Mutating a minibinder against a bacterial HTH hxlR-type domain-containing protein

Target sequence: MKPIPGRSETCNAMADILNRIGDKWSVMIVGYLGKKTMRFNELRHTIGGISQRMLTLTLRNLERDGLVTRTVYPEIPPRVEYQLTPLGQSLQGPISSLWAWAEEHQGEVQSARLEYDGLHDDATDQHPPERRYAGAAR

Starting binder, 67 residues: GIPVEDYSEEEFIEFSYYYYLEAWDSFEDTIEDEDISDEEFDREWERYERKLEELYELYKRWRRAQQ

This is the structural model for those sequences.
């Protein structure tokens, strides 16, 4: 049995993948593209609340991971579409399960967070009031 | 160069395709590096969209000439 360096590198590689696909925007993009092929502005409107920067960069990363393909059709004017690869399609099940868990337990998680913040938020140790969450890139 | 109005349909399709690819490659190169700011991203996105608008105007001119 080989020791060791390969296990650490393998864990890091898996963590990197999980970090990228666990992102809120990645989950939503994969979810919507699982339903149909879409153009950029169609995705942006359907997701809502995503900036052009975030959509562009997230699609780029999904493409780099082999989960999404971007196709330019030689038409007049050129048509550009995004769709899931077979690998991206295989991610639908896992993502759906995570989303279902989040829907079922969202209230419990929120309550726990509020309770935690109350225990750590006494009169002498105030947090900045602007903090919210859930990928709040503002 | 050659007036856009004189392109055949196949020539315009090819022209449009490479025009788009050049605009996209230029844009992607600018956002490829590191910590591009939101402001810089928006400026480059606007430049990219203007190139696509120019292509659309060229398409409208070409289409009228095909009548």
């Amino acid at each position: 049995m080989k020791p060791i360096p390969g296990r650490s590198e393998t864990c890091n590689a898996m963590a990197d993948i999980l970090n990228r696909i666990g992102d809120k925007w990645s989950v939503m993009i994969v979810g919507y593209l699982g339903k149909k092929t879409m153009r950029f502005n169609e995705l942006r409107h359907t997701i809502g609340g995503i900036s052009q920067r975030m959509l562009t960069l997230t699609l780029r990363n999904l493409e780099r991971d082999g989960l999404v393909t971007r196709t330019v059709y030689p038409e007049i004017p050129p048509r550009v579409e995004y769709q899931l690869t077979p690998l991206g399609q295989s991610l639908q099940g896992p993502i759906s399960s995570l989303w279902a868990w989040a829907e079922e337990h969202q209230g419990e998680v929120q309550s726990a967070r509020l309770e935690y913040d109350g225990l750590h938020d006494d009169a002498t140790d105030q947090h900045p009031p602007e903090r919210r969450y859930a990928g709040a890139a503002r | 160069g050659i007036p856009v109005e004189d392109y055949s349909e196949e020539e315009f399709i090819e022209f449009s395709y490479y025009y788009y690819l050049e605009a996209w490659d230029s844009f992607e190169d600018t956002i490829e590096d590191e910590d591009i700011s939101d402001e810089e991203f928006d400026r480059e996105w606007e430049r990219y969209e203007r190139k696509l608008e120019e292509l659309y105007e060229l398409y409208k001119r070409w289409r009228r000439a095909q009548q």

The site on the target has a helical part (F40, Q52, R53, T56, L57, R60, R64), a stretch of strands (R70, V72, V80, Y82) and a proline-rich loop from P74 to P78. The binder meets it with two helices and their connecting loop. All structures and outcomes here are computed, and none has been tested in the lab. Every mutation is in the binder, and each mutant is built on and compared with the incumbent, the best design so far.

1. The mutations are Y to I at position 17, which lies against target V72 and P74, and Y to Q at position 48, which has no steady target contact. Computed binding goes down sharply, and no reliable pose remains. Isoleucine may cover less of the target than the ring does, though Q48 could also disturb the binder itself.

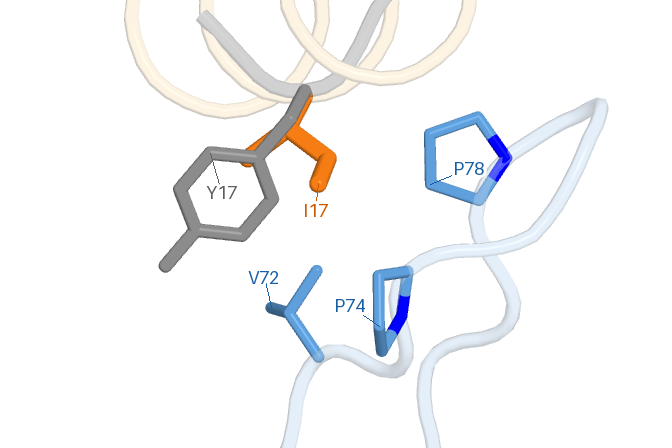
Y to I at position 17, with the old side chain gray, the new one orange and target V72, P74 and P78 blue. The close-ups each come from a single predicted structure, whose polar contacts are dashed; some don't hold up in repeat predictions, and the text doesn't count them.

2. This mutant combines Y to W at position 20, L to I at position 21 and I to L at position 36. Binder Y20 hydrogen-bonds to target R70 and contacts V72, P78 and V80; L21 grazes target V72, and I36 makes a backbone hydrogen bond to target R53. The modelled interface deteriorates badly, leaving the placement uncertain. Tryptophan may be too bulky for the tyrosine's niche.

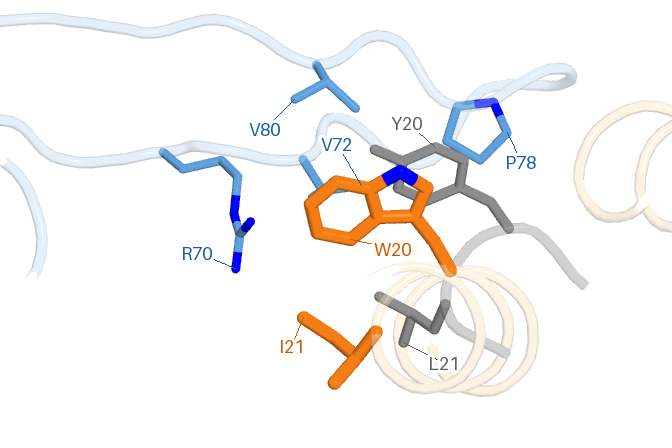
Y to W at position 20 and L to I at position 21, near target R70, V72, P78 and V80.

3. E to Q at position 28, which brushes target R60, comes with F to N at position 41, which rests on target Q52, R53 and T56. The pair is predicted to impair binding severely. No clear pose emerges, plausibly because a small amide cannot replace the ring's broad nonpolar surface.

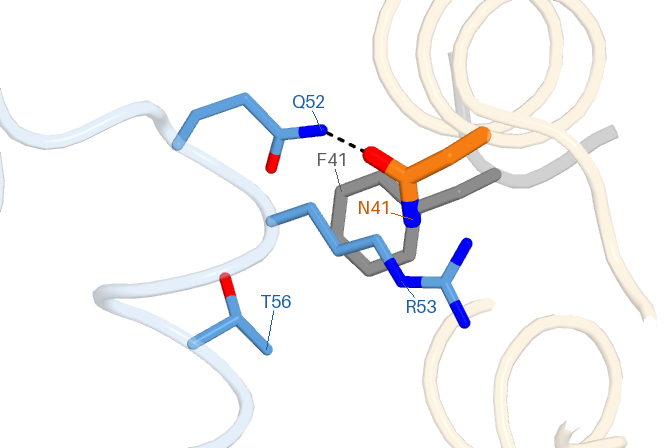
F to N at position 41, with target Q52, R53 and T56.

4. Next are S to T at position 16, against target P78, and I to L at position 31, whose backbone hydrogen-bonds to target R60. Computed binding is essentially unchanged, and the incumbent stays. T16 only skims target E75 and P78, while L31 keeps the hydrogen bond and leans on target L57 and R60. A small loss and a small gain may cancel.

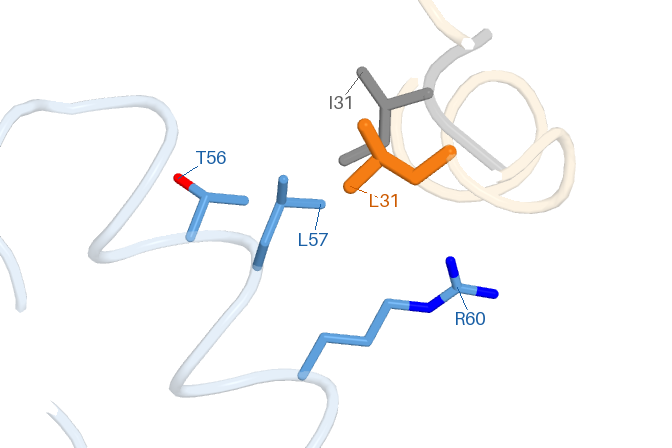
I to L at position 31, with target T56, L57 and R60.

5. F to D at position 12 alters a contact with target I76, and D to H at position 38 alters the salt-bridge partner of target R53. Computed binding goes far down, with no dependable pose. A carboxylate is a poor neighbour for isoleucine and histidine lacks the negative charge, so either mutation could be responsible.

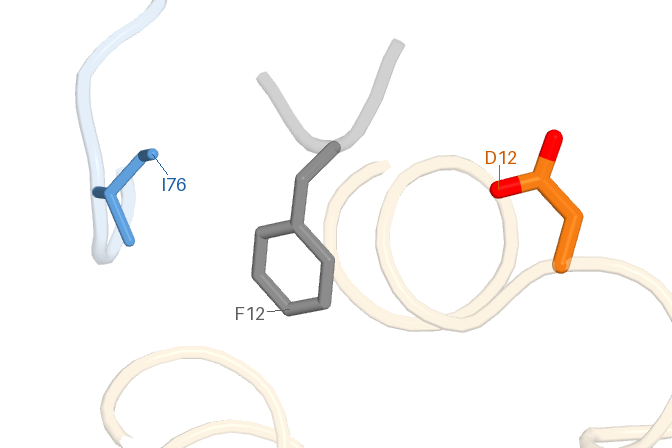
F to D at position 12 beside target I76, with the mutant laid onto the incumbent's pose.

6. The mutations are S to Y at position 16, W to Y at position 24 and W to R at position 45. On the target, the first old residue touches P78, the second R70, and the third F40 and Q52, hydrogen-bonding to the latter. The modelled interface deteriorates, and the new contacts are unresolved. Y16 may crowd the loop, or R45 may suit this arginine-rich target poorly.

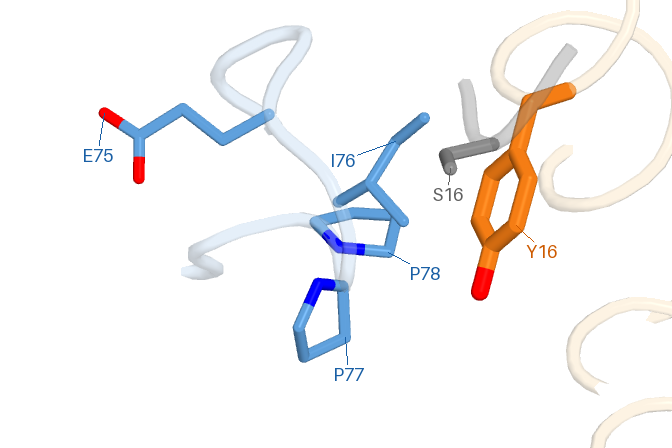
S to Y at position 16, with target E75, I76, P77 and P78.

7. I to R at position 31, backbone-bonded to target R60, accompanies L to D at position 55, which sits against target P78. These are predicted to impair binding greatly, and the binder finds no settled position. Likely costs are a positive charge near target R60 and a carboxylate against a nonpolar proline.

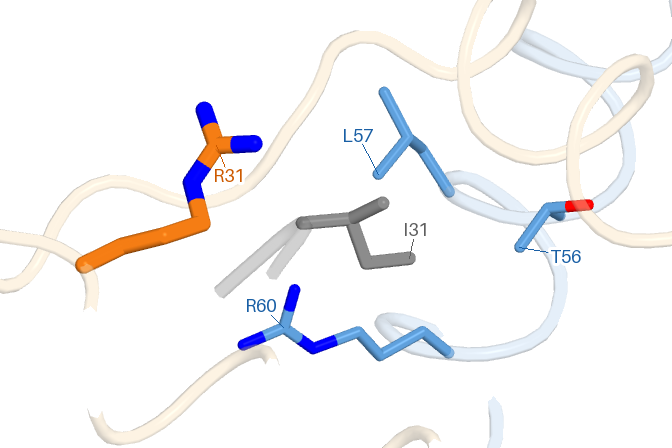
I to R at position 31, overlaid on the incumbent's pose, with target T56, L57 and R60.

8. I to K at position 13, touching target P74 and I76, is paired with E to D at position 28, at the fringe of target R60. The modelled interface holds about level, and neither mutation is kept. K13 retains both contacts, presumably through its aliphatic stem. D28 forms a salt bridge with target R60, but binder I31 loses its backbone bond to that arginine, which may offset the gain.

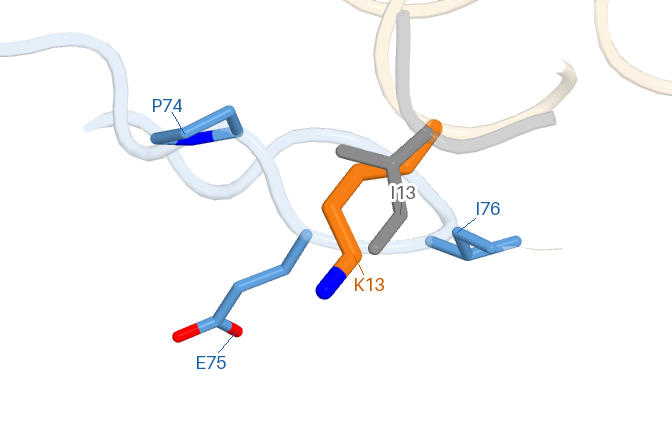
I to K at position 13, with target P74, E75 and I76.

9. Three tyrosines change: Y to F at position 20, the hydrogen-bond partner of target R70; Y to M at position 48, without a steady contact; and Y to F at position 59, against target I76. Computed binding goes down and the pose becomes doubtful. Losing the hydroxyl at position 20 is a reasonable explanation, though it is not tested alone.

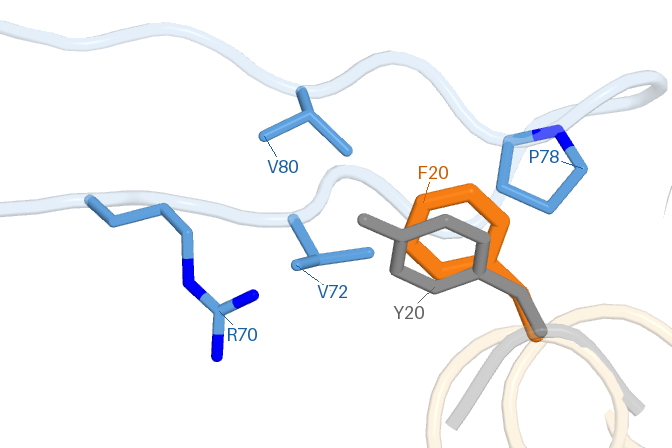
Y to F at position 20, with target R70, V72, P78 and V80.

10. This mutant carries S to L at position 16, E to Y at position 32 and D to W at position 38, whose old residues meet target P78, R60 and R53 respectively. The modelled interface deteriorates markedly, without a trustworthy pose. Removing acids that face arginines probably hurts, and all three replacements add bulk.

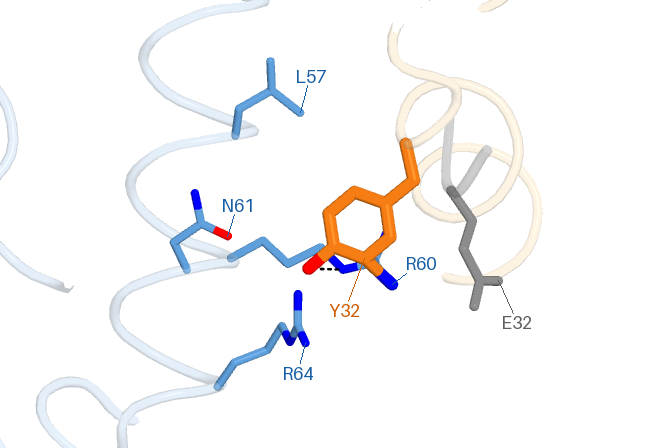
E to Y at position 32, with target L57, R60, N61 and R64.

11. I to Y at position 13, beside target P74 and I76, joins E to Q at position 32, beside target R60. Together they are predicted to impair binding, and the new contacts cannot be assigned. A rigid ring may fit position 13 less easily than isoleucine or lysine, or the charge at position 32 may matter.

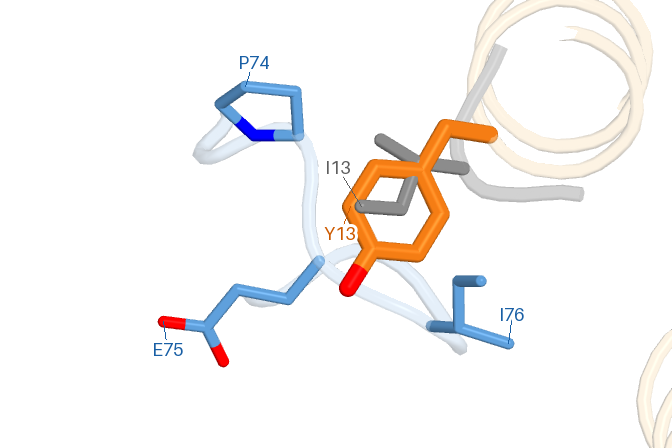
I to Y at position 13, with target P74, E75 and I76.

12. Here the mutations are F to L at position 41, Y to R at position 48 and L to R at position 55. F41 covers target Q52, R53 and T56, Y48 has no regular partner, and L55 meets target P78. Computed binding goes down steeply, leaving no convincing pose. Lost nonpolar surface and added positive charge are both plausible causes.

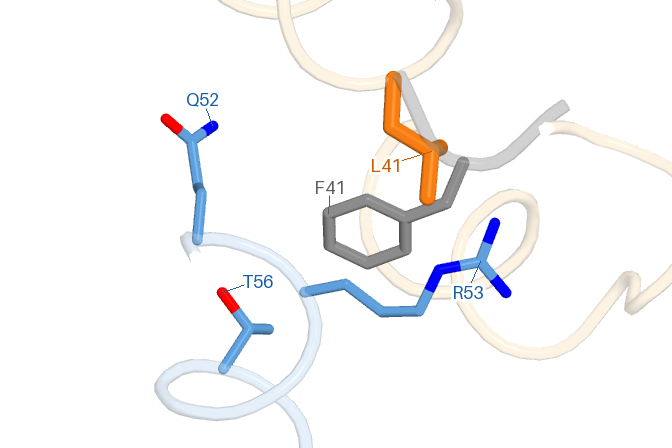
F to L at position 41, with target Q52, R53 and T56.

13. Y to W at position 20 returns, with I to W at position 36 and W to F at position 62. The old residues engage the target's strands and P78, its R53 and its I76, respectively. The modelled interface deteriorates severely, and the placement is unclear. Both mutants containing W20 fare alike, which supports crowding there without proving it.

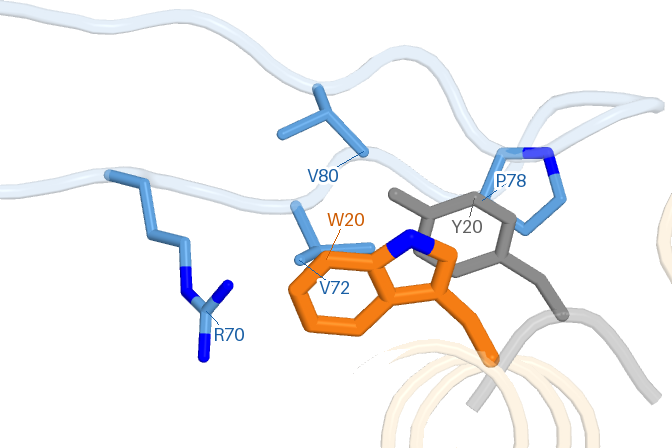
Y to W at position 20, with target R70, V72, P78 and V80.

14. The mutations are F to M at position 12, against target I76; W to Y at position 24, against target R70; and E to M at position 28, just reaching target R60. Computed binding goes up, and this becomes the incumbent. M12 and Y24 keep their partners, while M28 lies more fully against target R60. Methionine may suit the arginine's aliphatic stem, but the credit cannot be divided.

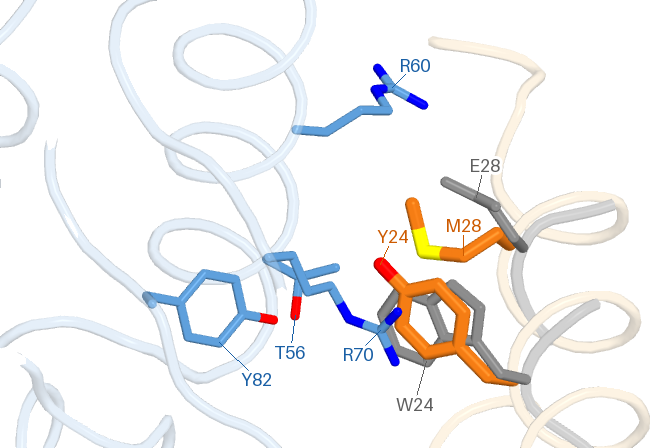
W to Y at position 24 and E to M at position 28, with target T56, R60, R70 and Y82.

15. F to D at position 41 and W to N at position 45 replace rings that together cover target F40, Q52, R53 and T56. The modelled interface deteriorates drastically, with no credible pose. Short polar side chains probably leave this patch uncovered, even with an acid near target R53.

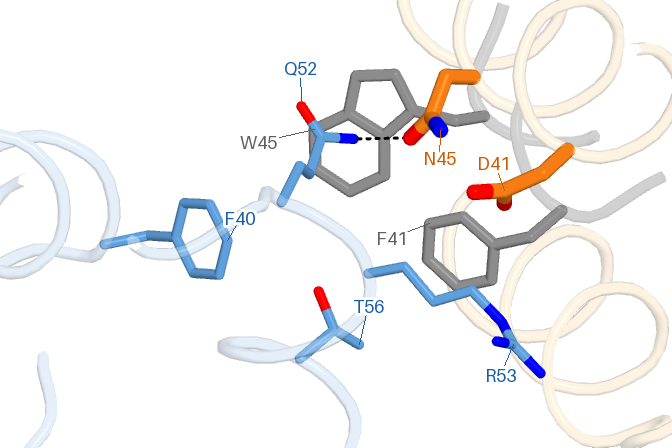
W to N at position 45 and F to D at position 41, with target F40, Q52, R53 and T56.

16. This mutant has Y to F at position 17, on target V72 and P74; Y to V at position 24, on target R70; and I to V at position 36, backbone-bonded to target R53. Computed binding goes down heavily, and the pose is uncertain. Valine may be too short to reach target R70; the contacts suggest no clear cost for the other two mutations.

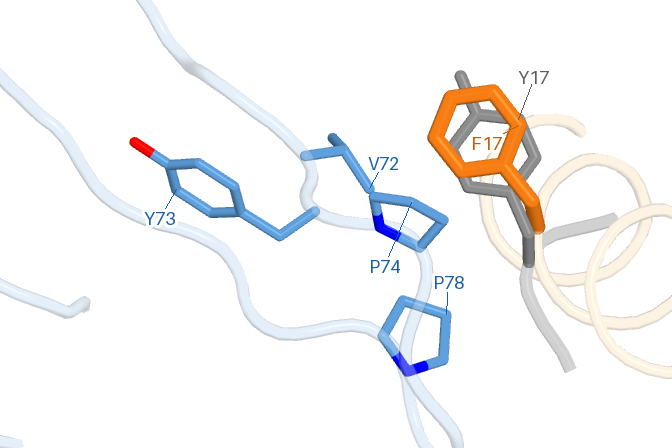
Y to F at position 17, with target V72, Y73, P74 and P78.

17. S to A at position 26, which has no steady target contact, comes with Y to I at position 59, against target I76. The pair is predicted to improve binding greatly, and both are kept. I59 touches target I76 and P77, while A26 still has no regular partner. Elsewhere, binder L21 settles against target V72, binder Y56 meets target P77, and binder R63 hydrogen-bonds to the backbone of target I76. The smaller residue may let the helix approach the loop, and alanine may stabilize its own helix; neither effect is isolated.

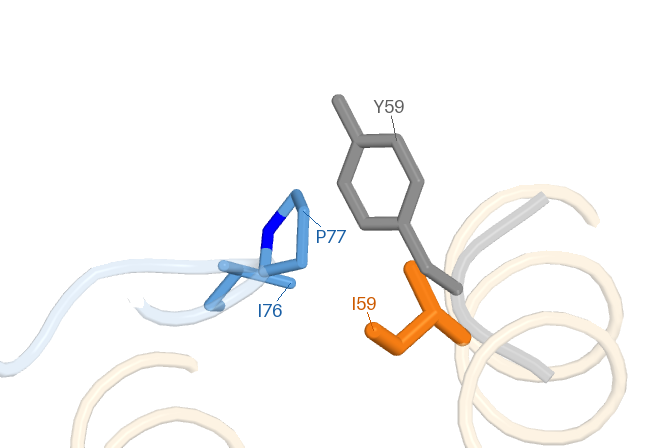
Y to I at position 59, with target I76 and P77.

Mutant 17 is the best design overall, with a confidently modelled interface and far better predicted binding than the start. It carries M12, Y24, A26, M28 and I59.

Final sequence: GIPVEDYSEEEMIEFSYYYYLEAYDAFMDTIEDEDISDEEFDREWERYERKLEELYELIKRWRRAQQ

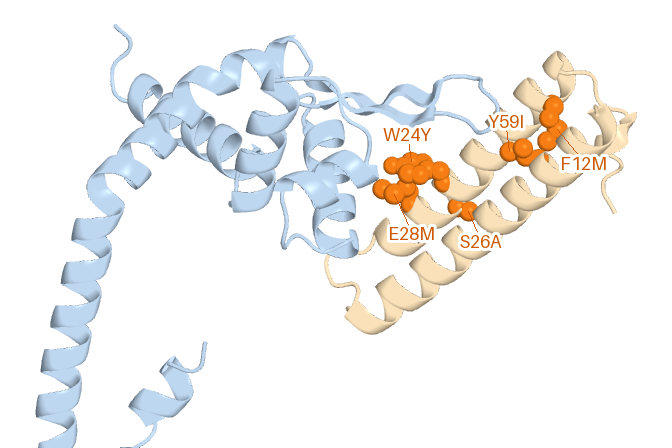
The final complex, with the target pale blue, the binder pale orange and side chains that differ from the start as orange spheres.

At the target's proline-rich loop, the predictions favor nonpolar cover from binder M12, I13, Y56, I59 and W62, a small residue at position 16, and a hydrogen bond from binder R63 to the loop's backbone. Over the strands they favor binder Y17, L21, an aromatic at position 24, and Y20 with its bond to target R70. On the helical part they favor the rings of binder F41 and W45, an acid at position 38 facing target R53, M28 along target R60, and backbone hydrogen bonds from positions 31 and 36.

The predictions argue against small polar residues in place of interface rings, charges at position 55, extra bulk at positions 16 and 20, and loss of the acid at position 38. Every mutant changes several residues at once, so each of these preferences remains an inference.